# Side-chain swaps in a minibinder against Crp

The site on Crp, a DNA-binding transcriptional dual regulator from Pirellulaceae, poses a mixed chemical problem: leucine and methionine side chains lie beside charged loops and exposed backbone. A binder has to cover the nonpolar surface without leaving polar groups unpaired.

Target sequence: MVNEPVTPSRLRDVQLGCDLPEVDQQTIANHGRLIRLAEGETVFREGERHSWVYWIVDGSVALEMTTGGTAPMSLLTLGRADLLAWSTMLGNRRMISTATATSPVELLAFDANELRELCQSNHEIGYQIMTHVAKQLASRLLATRLQLLDLFSHPSECDQ

Starting 64-residue minibinder: NDDDEDEALEEELERLLRNATGDDDDFFDIVKVLARILQRKAEKEGRRGGRDLMAFLILAAIRN

Folding the sequences together gives this model.
């Protein structure tokens, strides 16, 4: 286990807290941990109660789900700067999906309880973090819309 | 058999919706039962059923 200090530079890599004074960025960074995963390792499993939230610093992660005993279906791939397990910011959550590294991955990880407490005790930090979360959700909705448009195109006539 | 399993799933979905309080456990259970119902429909209906299942799962994955 390597316990690297997280610096404001790592926050900037995922565009978190860029508008805050350096002291506030350092405060956020002090709550963070860097986690490295090899391809094929899992971040969290479907059904697990989970209390961590992550930003992907580098690499790719797939969200997968099972449906009645079939092989898992890969639904969404997340990459650099994407938010992972965001719903844990709302409380301890049962994960809908399994998150699996599809490359070597580096995550910036926060205990969601600690991060919520920080947001509550320092509203300038809280506003920036929650605004970032909202923007990430908007971006994910856009990506989902494009994915759904692809899904409903003609399967055998795509270049006609 | 297949019809019995479909009835059991639909009955479970009705029970979950009737008793739902909006908690995260309710959401997880509802998503999983719906996914199973849609999977079974996809097995019977082909392309349209498969697209409906995939669309639902993609939307559910936004939660994570």

All structures and effects described here are computed predictions, not measurements. Each round applies swaps to the binder that is best so far, the baseline, and they are kept only if predicted binding improves. Target residues carry the label Crp.

## Round 1: A35M+R63L

A35 in helix 2 grazes Crp T67, while R63 in helix 3 rests on Crp I96 and hydrogen-bonds through its backbone to Crp W86 and S87. With these swaps, the binder is predicted to grip worse. Position 63 loses the Crp W86 bond and L57 loses some packing, which may outweigh relief from the like charge of Crp R93.

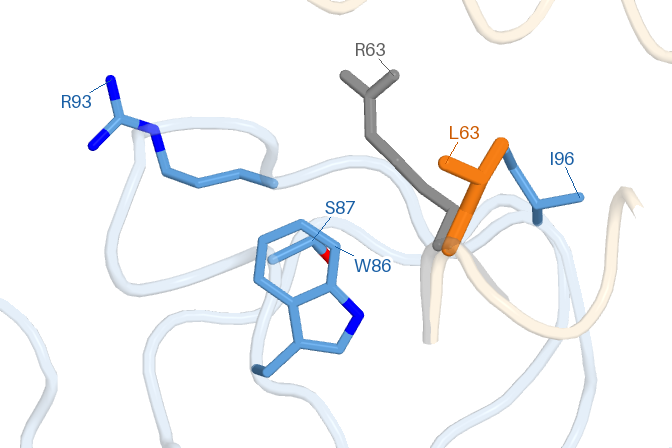
R63L with Crp W86, S87, R93 and I96, showing the old side chain gray, the new one orange and target residues blue. Here and below, any dashes link polar atoms that lie close in one sampled model; the text follows the consensus of the predictions, so the two can differ.

## Round 2: L53S+N64T

L53 in helix 3 touches Crp M73, and the terminal N64 hydrogen-bonds to Crp A85, I96, S97 and R140. In the presence of this pair, modelled binding appears greatly diminished. No reliable pose emerges, so disruption of the terminal hydrogen bonds is only a possibility.

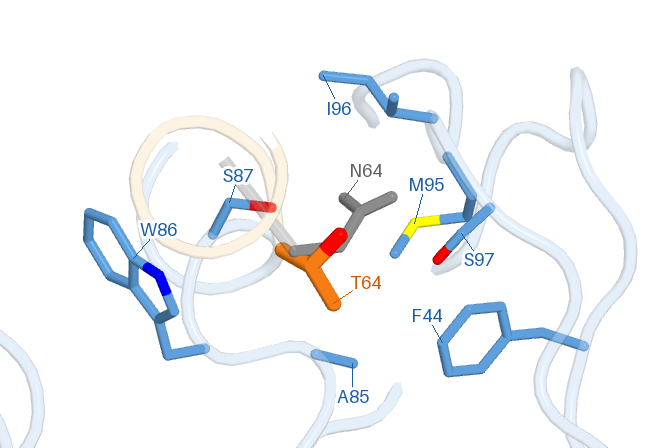
N64T with Crp F44, A85, I96 and S97.

## Round 3: R47P+M54R+I58L

In helix 3, R47 has no stable partner, M54 touches Crp M73 and L151, and I58 meets Crp Q147. The predicted change in binding is negligible, and the baseline stays. R54 keeps both contacts and bonds to the Crp S74 backbone, suggesting that its long stem can replace methionine.

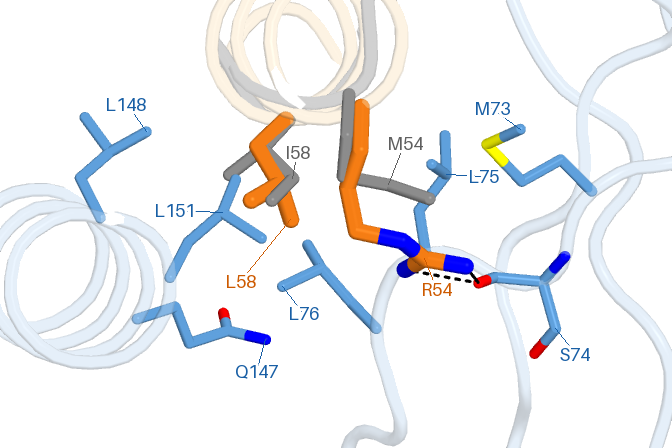
M54R+I58L with Crp M73, S74, Q147 and L151.

## Round 4: F28W+R51Y+R63K

F28 in helix 2 lies against Crp G47, R94, M95 and I96. In helix 3, R51 covers Crp L151 and F152, and R63 touches Crp I96. This variant is predicted to bind far more weakly than the baseline. It cannot be placed reliably, leaving the responsible swap unknown.

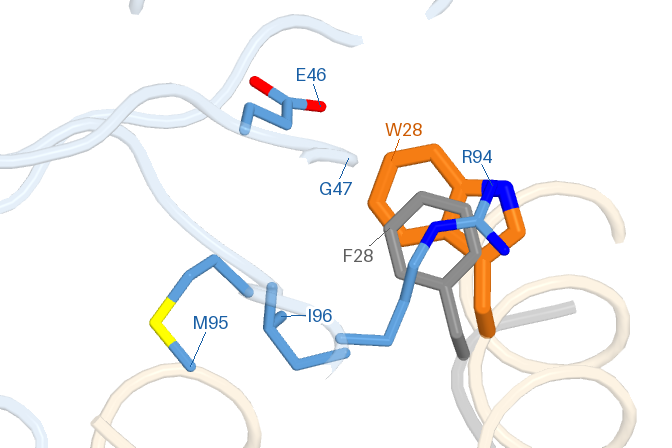
F28W with Crp G47, R94, M95 and I96.

## Round 5: F28Y+A55V

F28 sits on the loops around Crp M95, and A55 in helix 3 touches Crp F152. When both swaps are introduced, predicted binding holds steady, and neither is kept. Y28 retains the same partners, so its hydroxyl seems tolerated. V55 adds Crp L148, but M54 and I58 lose packing.

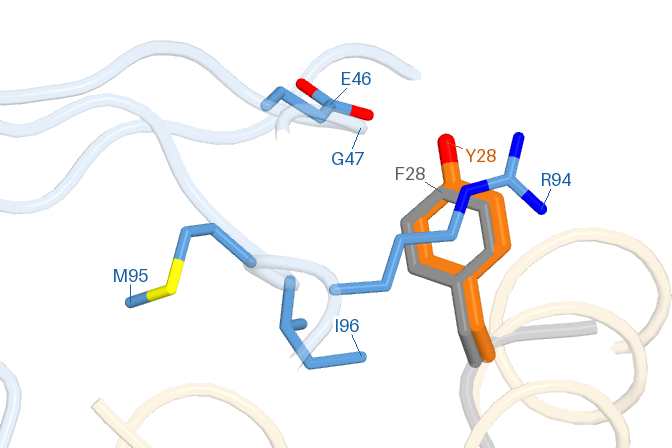
F28Y with Crp G47, R94, M95 and I96.

## Round 6: L57M+R63E+N64D

L57 in helix 3 contacts Crp M65, T67, M73 and L75, while R63 and N64 both touch Crp I96. If these swaps are made, the binder is expected to bind about equally well, so the baseline stands. M57 keeps its partners and D64 most of the terminal hydrogen bonds, probably because each resembles its predecessor in size.

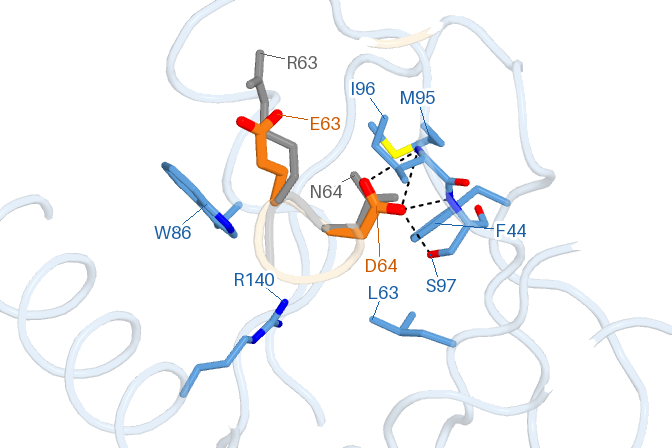
R63E+N64D with Crp F44, W86, I96 and S97.

## Round 7: E5I+L13Y+R47P

E5 and L13 in helix 1 and R47 in helix 3 make no lasting target contact. With these swaps, the binder is predicted to grip better and becomes the baseline. The new residues also lack steady partners, so contacts do not explain the gain.

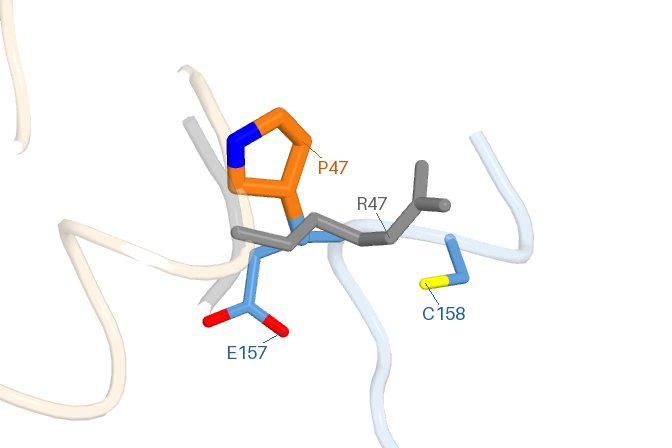
R47P with Crp E157 and C158.

## Round 8: D24E+F27Y

In helix 2, D24 forms a salt bridge with Crp R93, and F27 touches Crp I96. With the pair present, modelled binding appears unaffected, and neither swap is retained. E24 pairs with Crp R49 instead and Y27 keeps its contact, apparently an even exchange.

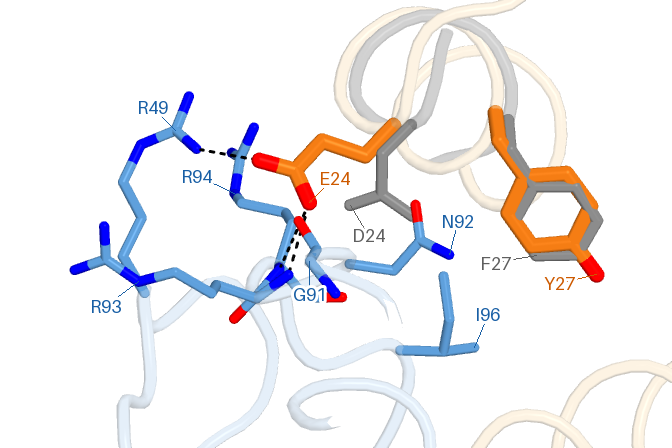
D24E+F27Y with Crp R49, R93, R94 and I96.

## Round 9: F28M+N64L

F28 spans Crp G47 and R94 to I96, while N64 hydrogen-bonds to Crp I96 and S97. The computed change in binding is a large decrease. M28 loses Crp G47, and L64 keeps only main-chain hydrogen bonds. Leucine probably leaves the amide's former partners unsatisfied, although either swap may contribute.

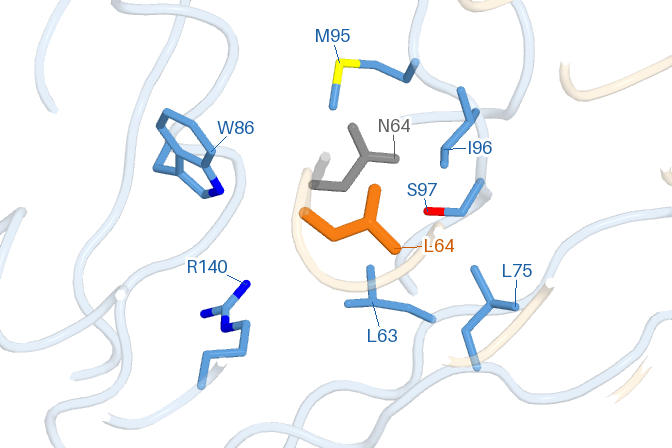
N64L with Crp L63, L75, I96 and S97.

## Round 10: L53I+A55P

L53 touches Crp M73, and A55 touches Crp F152. The variant is expected to bind far more weakly than the baseline. I53 shifts to Crp T67 and P55 adds Crp L148 and L151, but R51 loses its packing. Proline, which lacks a backbone NH, may distort helix 3.

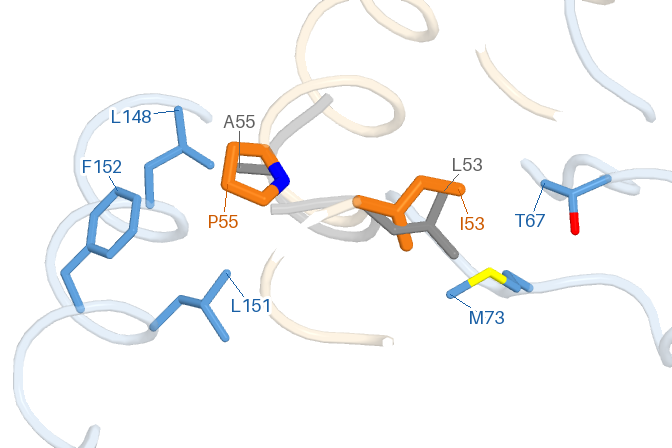
L53I+A55P with Crp T67, M73, L151 and F152.

## Round 11: I62Y+N64Q

I62, late in helix 3, rests on Crp T144, and N64 fits against Crp F44, M95 and I96. When both are replaced, predicted binding declines. Y62 moves to Crp R140 and L141, and Q64 loses the bonds to the Crp I96 and S97 backbone, perhaps because its amide reaches too far.

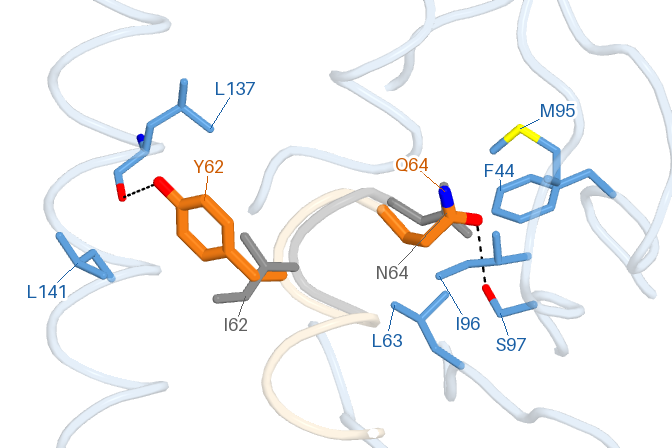
I62Y+N64Q with Crp L63, I96, S97 and L141.

## Round 12: D25S+L57N

D25 in helix 2 pairs with Crp R49, and L57 covers the patch around Crp M65. If both swaps are made, the binder is expected to bind far worse. The salt bridge disappears and N57 keeps only Crp M73 and L75, so lost charge pairing and poorer nonpolar burial are both plausible causes.

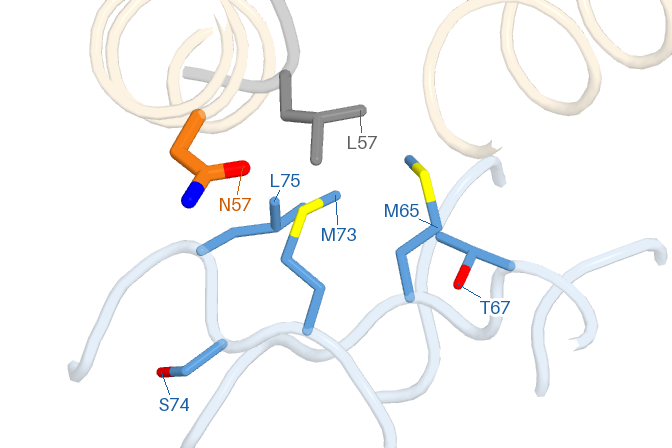
L57N with Crp M65, T67, M73 and L75.

## Round 13: K32Y+A35Y

In helix 2, K32 pairs with Crp E46 and bonds to the Crp I96 backbone, while A35 brushes Crp T67. With two tyrosines here, the predicted grip is far worse. The pose is uncertain, but lost charge or added bulk could be responsible.

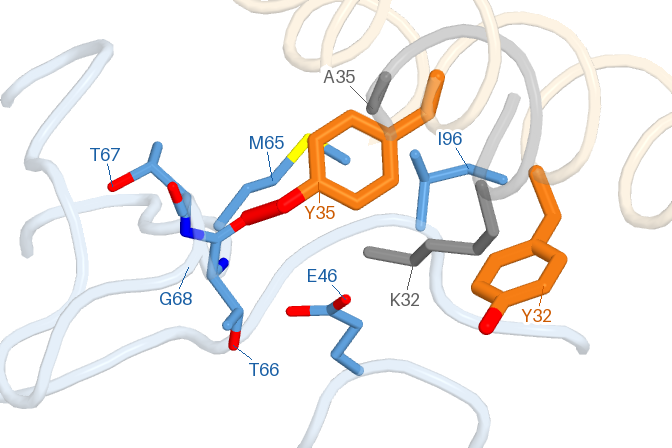
K32Y+A35Y with Crp E46, T67 and I96.

## Round 14: F27Q+R36M+A55E

F27 touches Crp I96, R36 in helix 2 skims Crp T67 and G68, and A55 meets Crp F152. In the presence of these swaps, modelled binding appears diminished. Q27 loses its contact, and E55 puts a carboxylate against Crp L148 and F152, probably a poor setting for a charge.

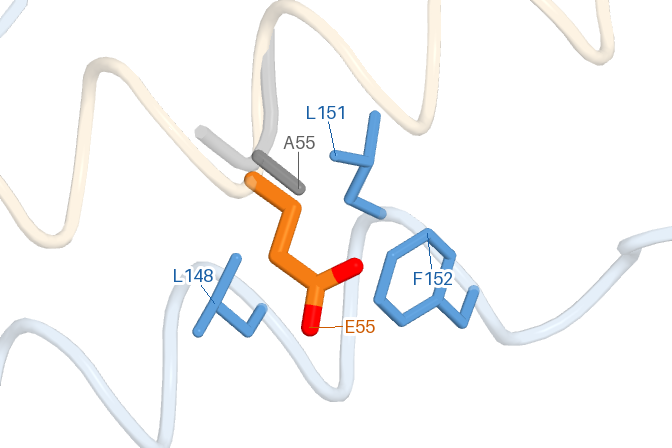
A55E with Crp L148, L151 and F152.

## Round 15: F27Y+A61M+R63L

F27 and R63 touch Crp I96, and A61 in helix 3 touches Crp L75. The predicted effect on binding is a decrease. M61 adds Crp L63, M65 and S97, but positions 27 and 63 both leave Crp I96. The long methionine may displace its neighbours, though its effect is not isolated.

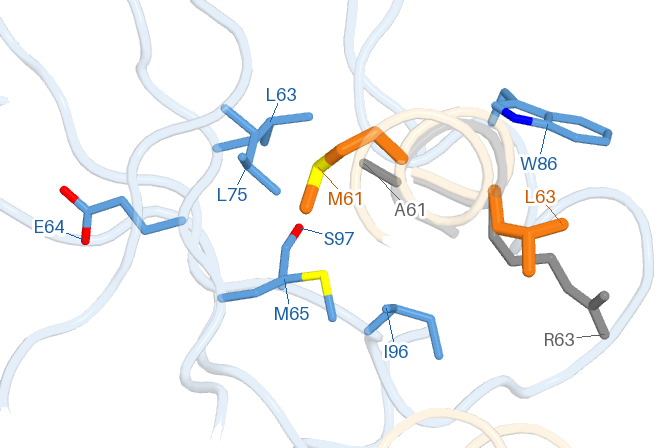
A61M+R63L with Crp L63, M65, L75 and I96.

## Round 16: F28N+L59F+R63K

F28 covers the loops around Crp M95, L59 in helix 3 meets Crp L148, and R63 touches Crp I96. This variant is predicted to bind more weakly than the baseline. N28 bonds to the Crp R94 backbone but packs only against Crp I96, and F59 merely grazes Crp T144. Reduced nonpolar contact is a likely cause.

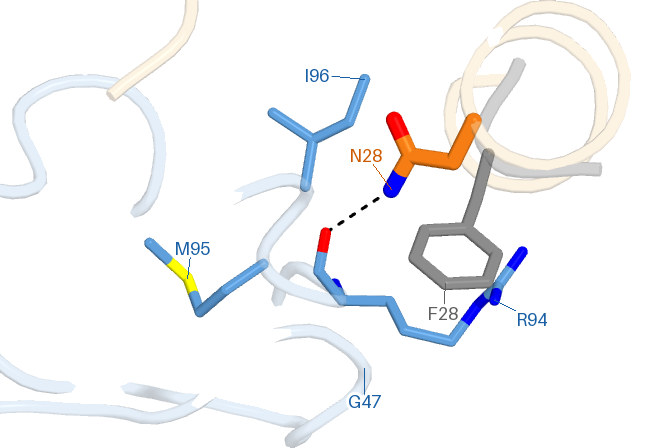
F28N with Crp G47, R94, M95 and I96.

## Round 17: G50E+I62Q

In helix 3, G50 has no stable partner and I62 rests on Crp T144. When these swaps are introduced, predicted binding improves, and both join the baseline. Q62 keeps that packing and adds a hydrogen bond to the same threonine. E50 makes no steady contact but may stabilize the helix, so either could help.

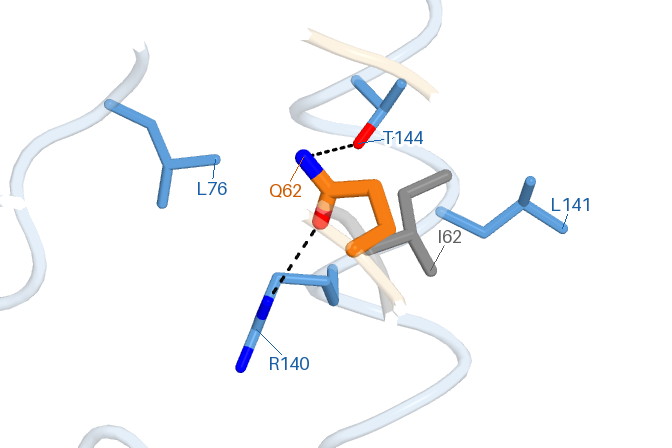
I62Q with Crp R140, L141 and T144.

## Round 18: D25E+F28Y+L57R

D25 pairs with Crp R49, F28 lies over Crp M95, and L57 covers the Crp M65 patch. If all three are swapped, the binder is expected to bind worse. E25 and Y28 keep their partners, whereas R57 leaves Crp M65 and T67 and bonds to the Crp S74 backbone. The patch probably disfavors a charged group.

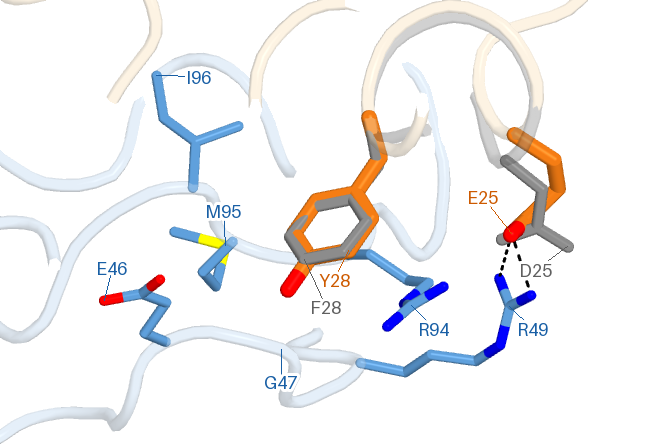
D25E+F28Y with Crp R49, R94, M95 and I96.

## Round 19: D23S+A61V

D23, in a loop, has no lasting target contact, and A61 touches only Crp L75. With these swaps, the binder is predicted to grip better, and both are kept. S23 remains unengaged, while V61 reaches Crp L63, M65, L75 and L76. Fuller nonpolar packing is the likely reason, although neither swap is tested alone.

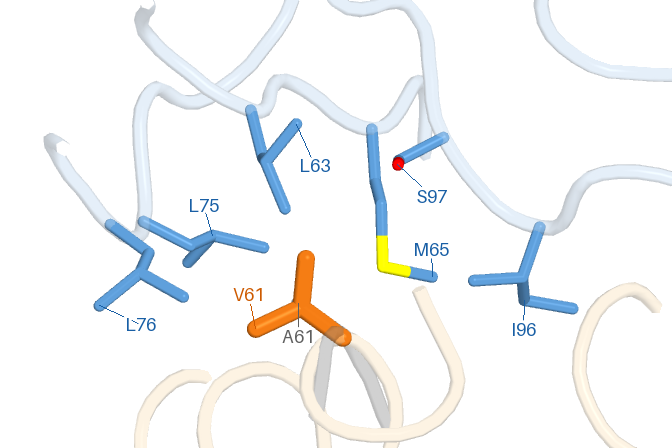
A61V with Crp L63, M65, L75 and L76.

## The resulting design

The best design carries E5I+L13Y+D23S+R47P+G50E+A61V+I62Q. It is predicted to bind far better than the start, with a confidently modelled interface.

Final sequence: NDDDIDEALEEEYERLLRNATGSDDDFFDIVKVLARILQRKAEKEGPRGERDLMAFLILAVQRN

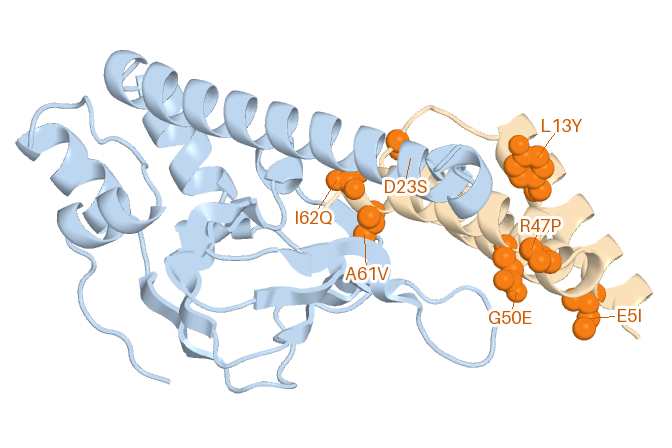
The final complex, with Crp pale blue, the binder pale orange and side chains that differ from the start as orange spheres.

## What the predictions favor

On helix 2, the predictions favor acidic residues at 24, 25 and 29 facing Crp R93, R49 and R94, phenylalanine or tyrosine at 28, and lysine at 32 opposite Crp E46. On helix 3, they favor leucine or methionine at 57 and valine at 61 against the nonpolar Crp strands, with a small nonpolar residue at 55. At the C-terminus they favor polar side chains: glutamine at 62 beside Crp T144, and asparagine or aspartate at 64 to bond with Crp I96 and S97.

Because the swaps come in groups, the cautions are inferences. The predictions argue against polar or charged residues at 57, proline or glutamate at 55, loss of the ring at 28, paired tyrosines at 32 and 35, and threonine, leucine or glutamine at 64.